Side-chain preferences of an antibody Fv modelled against a PAS domain-containing protein

The target is a PAS domain-containing protein from Ferrovibrio sp., possibly a single domain of the full chain. Its site combines helical residues, including Gln10, Asp17, Leu33 and Arg36, with the Arg57 to Phe59 strand and neighbouring loops.

Target sequence: MKLEKPILQQLQAYWEDKRGDRPYPGREDIDPLELRFIIGHLILVDIEPTPLRFRYRLFGTAIAQRQGFDMTGKYLDQHPWPDLAEMARQTYCEVMATSKPTLIRRHGLVSDGYVDHQSLILPLGHSQVDMIMAGVAFTPAAERHLS

Starting antibody Fv: VH: EVKLHQSGAELVNPGASVKISCKAPGYTSKHSSTEWVKQRPGHGLEWIGEILPKSGLTNYNEKFKDKATFTADTSSNTAYMQLSSLTSDDSAVYYCAKSSLVYWGQGTTVTVSS VL: DIELTQSPSSMYASLGERVTITCKASQDINDFLNWFQQKPGKSPKTLIYHADKLVDGVPSRFSGSGSGQDYSLIISSLEFEDMGIYYCLQLYDDKVTFGGGTKLELK

Folding the sequences together gives this model.
Amino acid sequence: MKLEKPILQQLQAYWEDKRGDRPYPGREDIDPLELRFIIGHLILVDIEPTPLRFRYRLFGTAIAQRQGFDMTGKYLDQHPWPDLAEMARQTYCEVMATSKPTLIRRHGLVSDGYVDHQSLILPLGHSQVDMIMAGVAFTPAAERHLS
Amino acid sequence: EVKLHQSGAELVNPGASVKISCKAPGYTSKHSSTEWVKQRPGHGLEWIGEILPKSGLTNYNEKFKDKATFTADTSSNTAYMQLSSLTSDDSAVYYCAKSSLVYWGQGTTVTVSS
Amino acid sequence: DIELTQSPSSMYASLGERVTITCKASQDINDFLNWFQQKPGKSPKTLIYHADKLVDGVPSRFSGSGSGQDYSLIISSLEFEDMGIYYCLQLYDDKVTFGGGTKLELK
Repeated sequence: MKLEKPILQQLQAYWEDKRGDRPYPGREDIDPLELRFIIGHLILVDIEPTPLRFRYRLFGTAIAQRQGFDMTGKYLDQHPWPDLAEMARQTYCEVMATSKPTLIRRHGLVSDGYVDHQSLILPLGHSQVDMIMAGVAFTPAAERHLS
Repeated sequence: EVKLHQSGAELVNPGASVKISCKAPGYTSKHSSTEWVKQRPGHGLEWIGEILPKSGLTNYNEKFKDKATFTADTSSNTAYMQLSSLTSDDSAVYYCAKSSLVYWGQGTTVTVSS
Repeated sequence: DIELTQSPSSMYASLGERVTITCKASQDINDFLNWFQQKPGKSPKTLIYHADKLVDGVPSRFSGSGSGQDYSLIISSLEFEDMGIYYCLQLYDDKVTFGGGTKLELK
């Protein structure tokens, strides 16, 4: 997996360290006190199994600012942008099925312009994937204007 | 109980630089950022920024980006903050902290003489 | 920036009294809020992290509550050693910000 963004490289290293020999770490292996470096770019999703629903436990402030909408405490099926919601649902389902990290790259519009972004989507769980931890990294429009 | 040890007090001339150290115990998580905070009477507390020791990743408060420079030495579990071009406004107590600002160092007083 | 407004800025209280200090954030911060105490000339000592979790070794008379934008630190029965200044901080954003503090003095 080729990551370009340093904060995502660090998130992947953290996840690898926490899982050890297992396919993925459990939610209790993830210490919020160790995630300060990525907190504004972090998403945590609870997976509810019957019916299958995805609930956002954490929706980082940098992501919320870019989308113009904070999903914290809300379900994915309540997302106001159906195309984005369907893409996210497919990605989470893929991670559940493969039990492996997924890297997504996009060039897309956000609330304040066009930026590049990468997302690293990581499974958490025990006998099955029951939570998603994702990091979202992008080049803010303000920083690009300074170059 | 995590105990962070900072270097001692500094009395310096205007225009000089100072480098403050923050040593964490060897059992401290390698994934924990070292955060830096400034405190002056009447100005409250201000977050200066953070460094993640393993990768060297830094994030600076824009207010301090031309004032502070962070480095780290993972072999000694020590983070450093250098303050440059000191003025009287830089006279303060400087703290390091770890584990999302749960554990704090004892503070380093910097006094910029007139 | 996420602003934190503490109330009150100062207060007097008697030994044994229940004390409540509040911290209001300018937006939801999803329980990413710490409370710490600072006595004159001393370093900060964290009491509560993640809104309601007690740091090991902190007396059980301290507790935290709240969610969203509104958080409280509670001292169930004030003791002499509890005098000092109490601060909240948020770490929901990349940039950490602090409340203005609440000075707690004996009446």

Numbering runs sequentially along each chain and follows no antibody scheme. All structures are modelled, and every statement about binding is a prediction drawn from them, not a measurement.

The starting design is the first lead. Its heavy chain meets the helical part of the site, while its light chain reaches the strand and loops, and both contact target Arg36 and Leu33.

The first mutant, heavy-chain S29H in CDR-H1, is expected to reduce affinity. Serine hydrogen bonds to target Glu34 and rests against it, whereas histidine lies against target Leu33 instead. Light-chain hydrogen bonds to target Thr72 and Gly40 also disappear. A small hydroxyl probably fits beside the carboxylate better than a ring does.

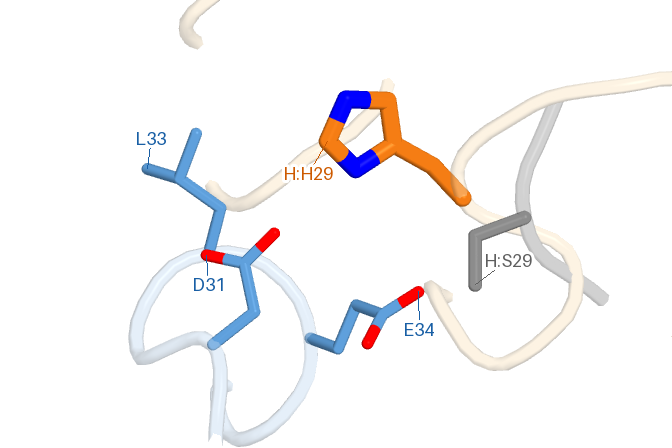
Heavy-chain S29H near target Asp31, Leu33 and Glu34, with the old side chain gray, the new one orange and target residues blue. These views use one predicted model apiece and draw its polar contacts as dashes; the description keeps to bonds found in a majority of the models.

Heavy-chain H31Y and L52N together come out ahead in the prediction. In CDR-H1, tyrosine keeps histidine's packing against target Tyr14, Asp17 and Glu34 and its hydrogen bond to Asp17. In CDR-H2, asparagine exchanges leucine's packing on target Gln10 and Phe37 for a hydrogen bond to Gln10, a natural pairing of amides. The backbone of light-chain Leu91 gains a hydrogen bond to target Arg36, although heavy-chain Lys30 loses its salt bridge to Asp17. Neither edit can be credited alone, and both pass into the current lead.

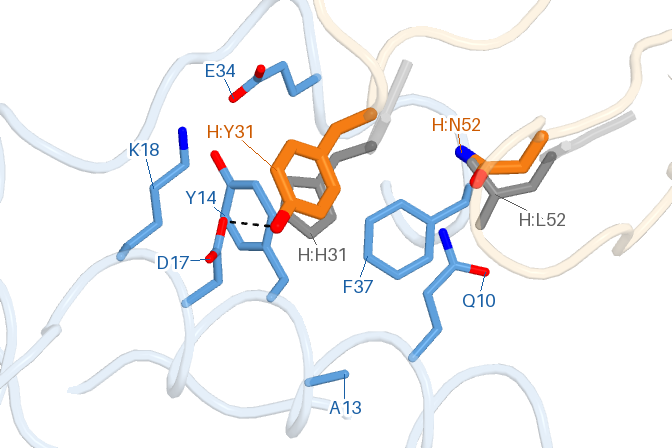
Heavy-chain H31Y and L52N among target Gln10, Tyr14, Asp17, Glu34 and Phe37.

Combining heavy-chain Y31F with light-chain F32L is predicted to be deleterious. Phenylalanine still lies against target Tyr14 and Asp17, but without a hydroxyl it cannot hydrogen bond to the latter. In CDR-L1, leucine gives up the aromatic ring's contact with target Ile39 and Leu58 and touches Pro32 instead. Either loss could be responsible, and the returning salt bridge from heavy-chain Lys30 apparently does not compensate.

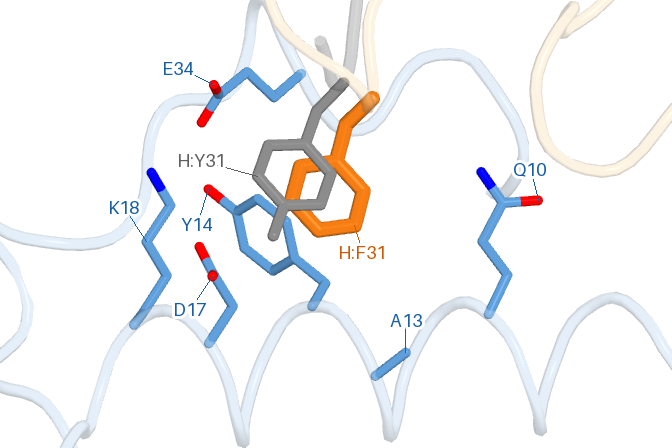
Heavy-chain Y31F beside target Ala13, Tyr14, Asp17 and Glu34.

Heavy-chain L57F, in CDR-H2, is expected to reduce affinity sharply. Leucine sits against target Pro6 and Ile7, while phenylalanine keeps only Ile7, and the light-chain Leu91 hydrogen bond to target Arg36 is lost. A broad, flat ring may fit this nonpolar patch poorly.

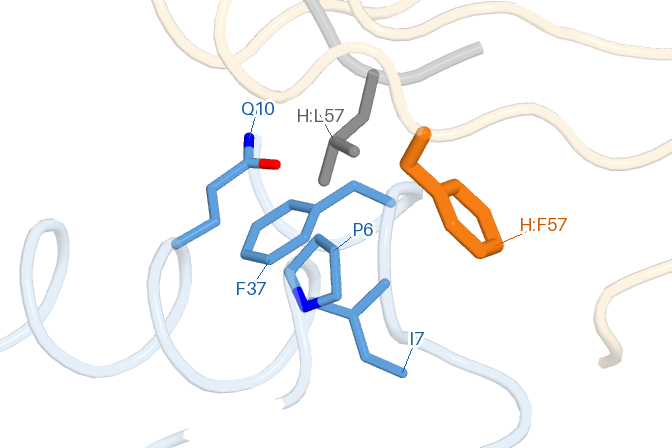
Heavy-chain L57F near target Pro6, Ile7, Gln10 and Phe37.

The mutant pairing heavy-chain E35D with light-chain Y92F falls far behind in the prediction. In the current lead, heavy-chain Glu35 forms a salt bridge with target Arg36, and light-chain Tyr92 hydrogen bonds to the backbone of target Phe59 and touches Thr61. The mutant cannot be placed reliably on the target, so its contacts are unknown. A shorter acid might fail to reach the arginine, and phenylalanine lacks the hydroxyl, but these effects cannot be separated.

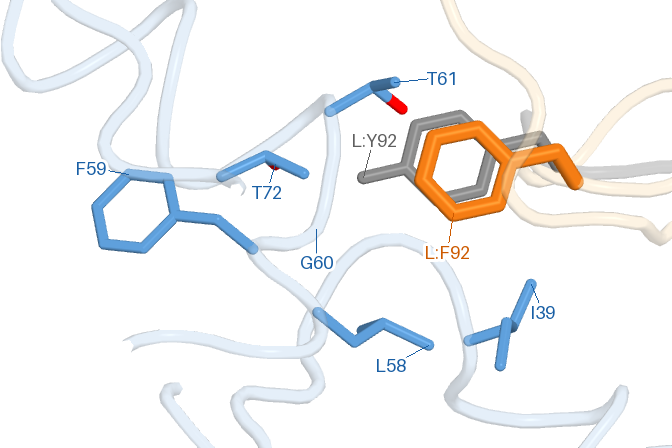
Light-chain Y92F with target Leu58, Phe59 and Thr61.

Light-chain D94Y, in CDR-L3, is predicted to be strongly deleterious. Its backbone hydrogen bond to target Arg36 survives, though that of light-chain Leu91 does not. The contacts explain little of so large a change; removing a negative charge near the arginine, or adding bulk to the loop, may contribute.

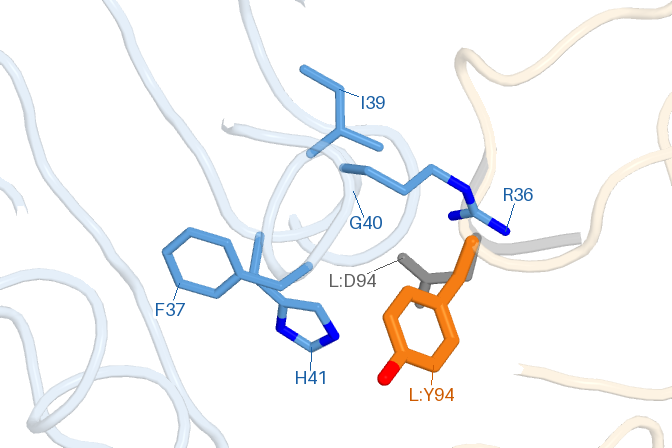
Light-chain D94Y near target Arg36, Gly40 and His41.

Light-chain Q27Y, in CDR-L1, is expected to enhance affinity. Glutamine only grazes target Thr61, whereas tyrosine hydrogen bonds to target Asp70. The longer, stiffer side chain plausibly delivers a donor to a carboxylate that was out of reach. This edit joins the current lead.

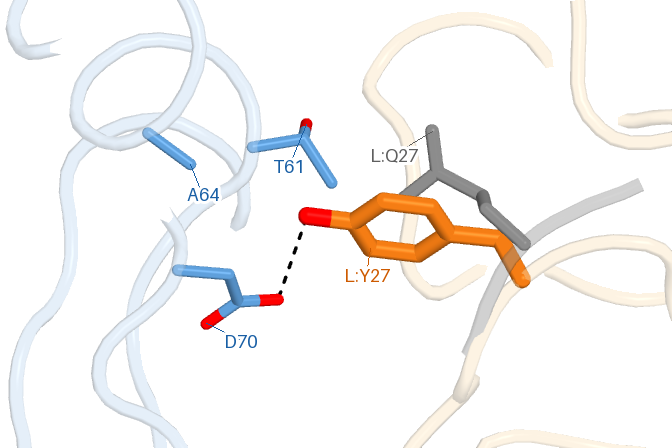
Light-chain Q27Y with target Thr61, Ala64 and Asp70.

With heavy-chain K30D and light-chain Y92I, the design comes out behind in the prediction. Lysine had only a marginal contact with target Asp17, and aspartate, which shares that residue's charge, finds no stable partner. Isoleucine retains tyrosine's contact with target Thr61 but loses Ile39, Leu58 and the hydrogen bond to the Phe59 backbone. Nearby, light-chain Leu91 lets go of target Arg36. The light-chain losses look the larger, although neither edit is tested alone.

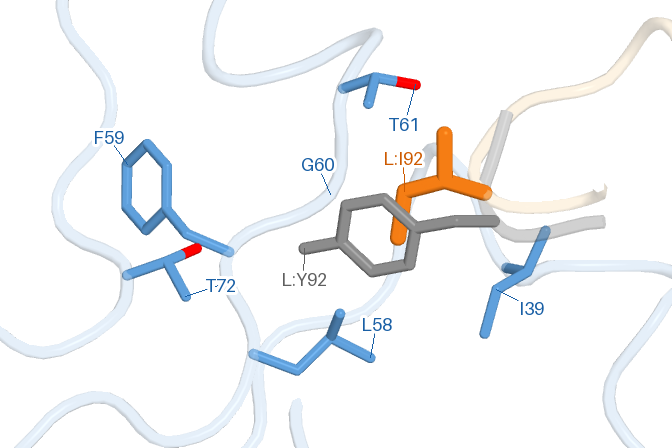
Light-chain Y92I beside target Ile39, Leu58, Phe59 and Thr61.

Light-chain L91A, in CDR-L3, is predicted to be beneficial. Alanine keeps the backbone hydrogen bond to target Arg36 but gives up leucine's packing against it, and heavy-chain Ser100 loses a hydrogen bond to the backbone of target Leu33. Lost contacts do not account for a gain, though a smaller side chain may ease crowding around the arginine. The edit is carried into the current lead.

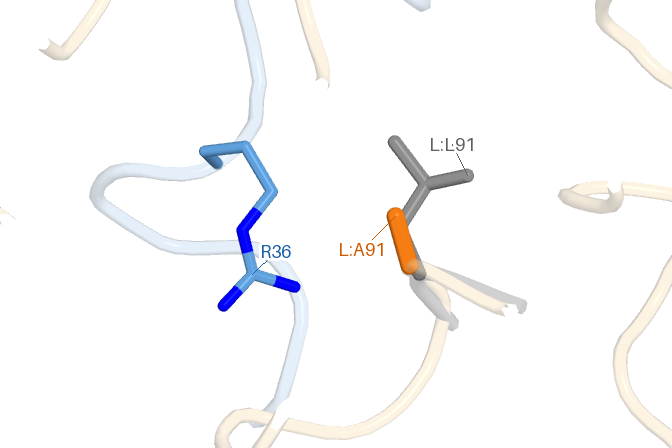
Light-chain L91A next to target Arg36.

Heavy-chain L57I is predicted to be neutral and is not retained. Isoleucine covers target Pro6 and Ile7 just as leucine does. Set beside the phenylalanine mutant, this suggests that the patch accepts an aliphatic group of this size with either branching pattern.

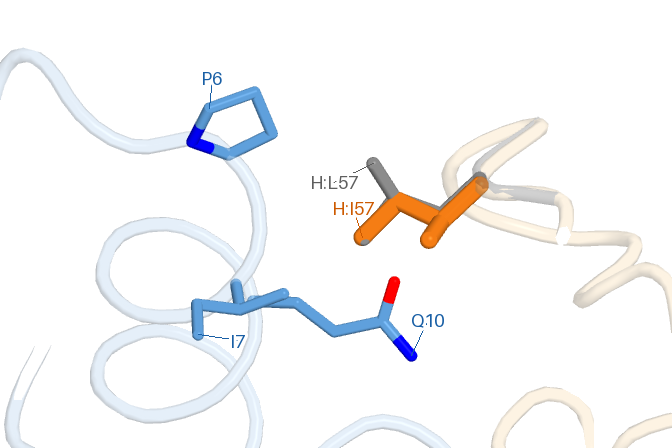
Heavy-chain L57I with target Pro6, Ile7 and Gln10.

For heavy-chain E35Y, the expected result is a large reduction in affinity. The salt bridge to target Arg36 gives way to simple packing, and other heavy-chain contacts with target Ile7, Gln10 and Leu33 vanish, while the light chain gains some packing. Together with the earlier aspartate mutant, this points to a need for both the charge and the reach of glutamate.

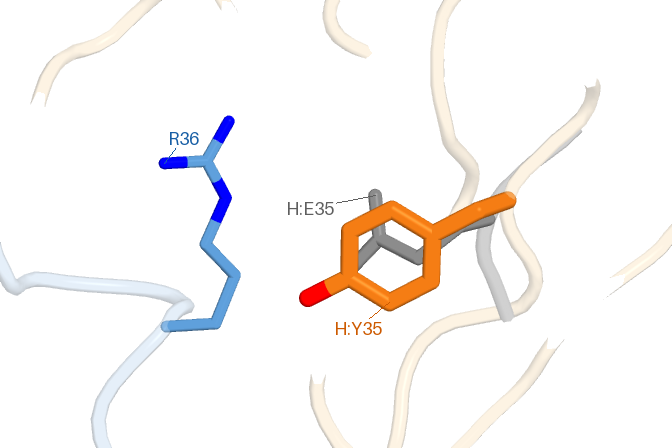
Heavy-chain E35Y beside target Arg36.

Heavy-chain S99Y, in CDR-H3, comes out about level in the prediction, leaving the current lead unchanged. Both residues lie against target Leu33. Elsewhere, heavy-chain Tyr31 trades target Glu34 for Ala13, and heavy-chain Ser55 gains a hydrogen bond to target Gln10. There seems to be room for a ring here, but no reward for it.

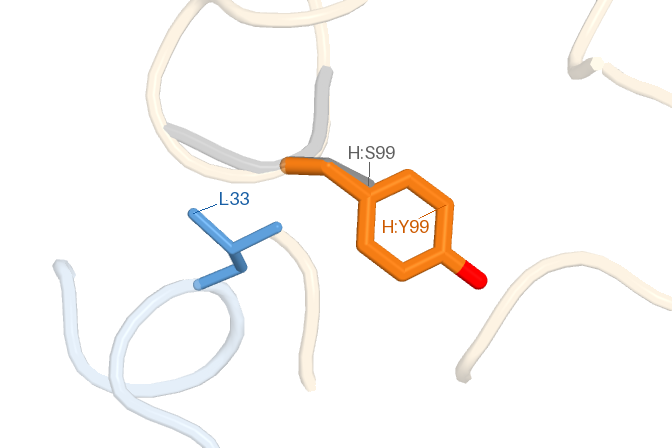
Heavy-chain S99Y against target Leu33.

Light-chain D93G, in CDR-L3, is expected to reduce affinity greatly. The backbone still bonds to target Arg36, but the hydrogen bond to target Thr61 goes with the side chain, and light-chain Asp94 loses its bond to the backbone of target Gly40. Glycine may also loosen a loop whose backbone must be precisely placed.

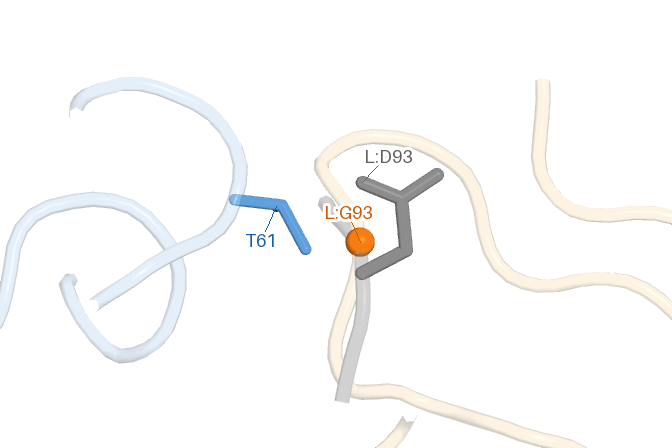
Light-chain D93G near target Thr61.

Heavy-chain S99T with light-chain Y92S is predicted to be deleterious. Threonine preserves serine's contact with target Leu33. At light-chain position 92, a backbone hydrogen bond to target Gly40 replaces all of tyrosine's contacts with Ile39, Leu58, Phe59 and Thr61. Light-chain Tyr27 gains packing but loses its bond to target Asp70, and light-chain Asn30 releases the backbone of target Arg57. Since heavy-chain position 99 tolerates even tyrosine, Y92S is the likelier cause, although this remains an inference.

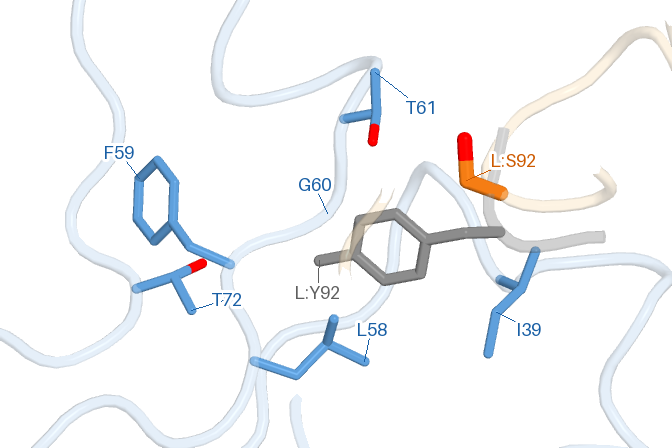
Light-chain Y92S with target Ile39, Leu58, Phe59 and Thr61.

The best design overall carries heavy-chain H31Y and L52N with light-chain Q27Y and L91A. It comes out far ahead of the starting design in the prediction, and its interface is modelled with confidence.

Final antibody Fv: VH: EVKLHQSGAELVNPGASVKISCKAPGYTSKYSSTEWVKQRPGHGLEWIGEINPKSGLTNYNEKFKDKATFTADTSSNTAYMQLSSLTSDDSAVYYCAKSSLVYWGQGTTVTVSS VL: DIELTQSPSSMYASLGERVTITCKASYDINDFLNWFQQKPGKSPKTLIYHADKLVDGVPSRFSGSGSGQDYSLIISSLEFEDMGIYYCLQAYDDKVTFGGGTKLELK

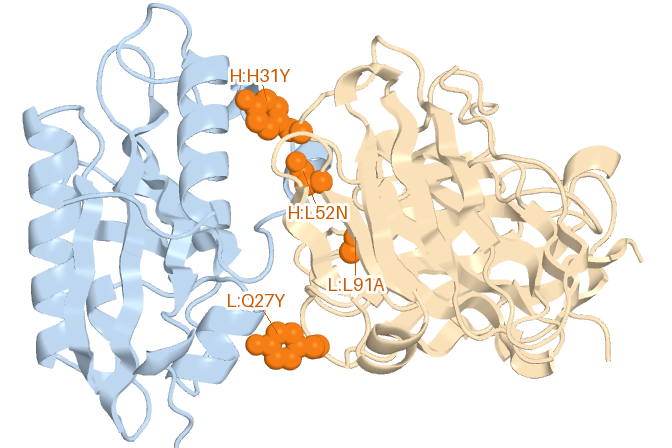
The final complex, with the target pale blue, the binder pale orange and side chains that differ from the start shown as orange spheres.

The predictions favor a binder organised around target Arg36, with heavy-chain Glu35 and Glu50 supplying salt bridges and the backbone of light-chain residues 91, 93 and 94 supplying hydrogen bonds. In that loop they favor a small residue at 91, aspartates at 93 and 94 and, on the evidence of paired edits only, tyrosine at 92. Polar target residues are well served by hydrogen-bonding partners: light-chain Tyr27 for Asp70, heavy-chain Ser29 for Glu34 and, as a pair, heavy-chain Tyr31 and Asn52 for Asp17 and Gln10. Target Pro6 and Ile7 suit leucine or isoleucine at heavy-chain 57, while heavy-chain 99, beside target Leu33, appears permissive. The models argue against rings at heavy-chain 29 and 57, and against replacing the acids at heavy-chain 35 or light-chain 93 and 94.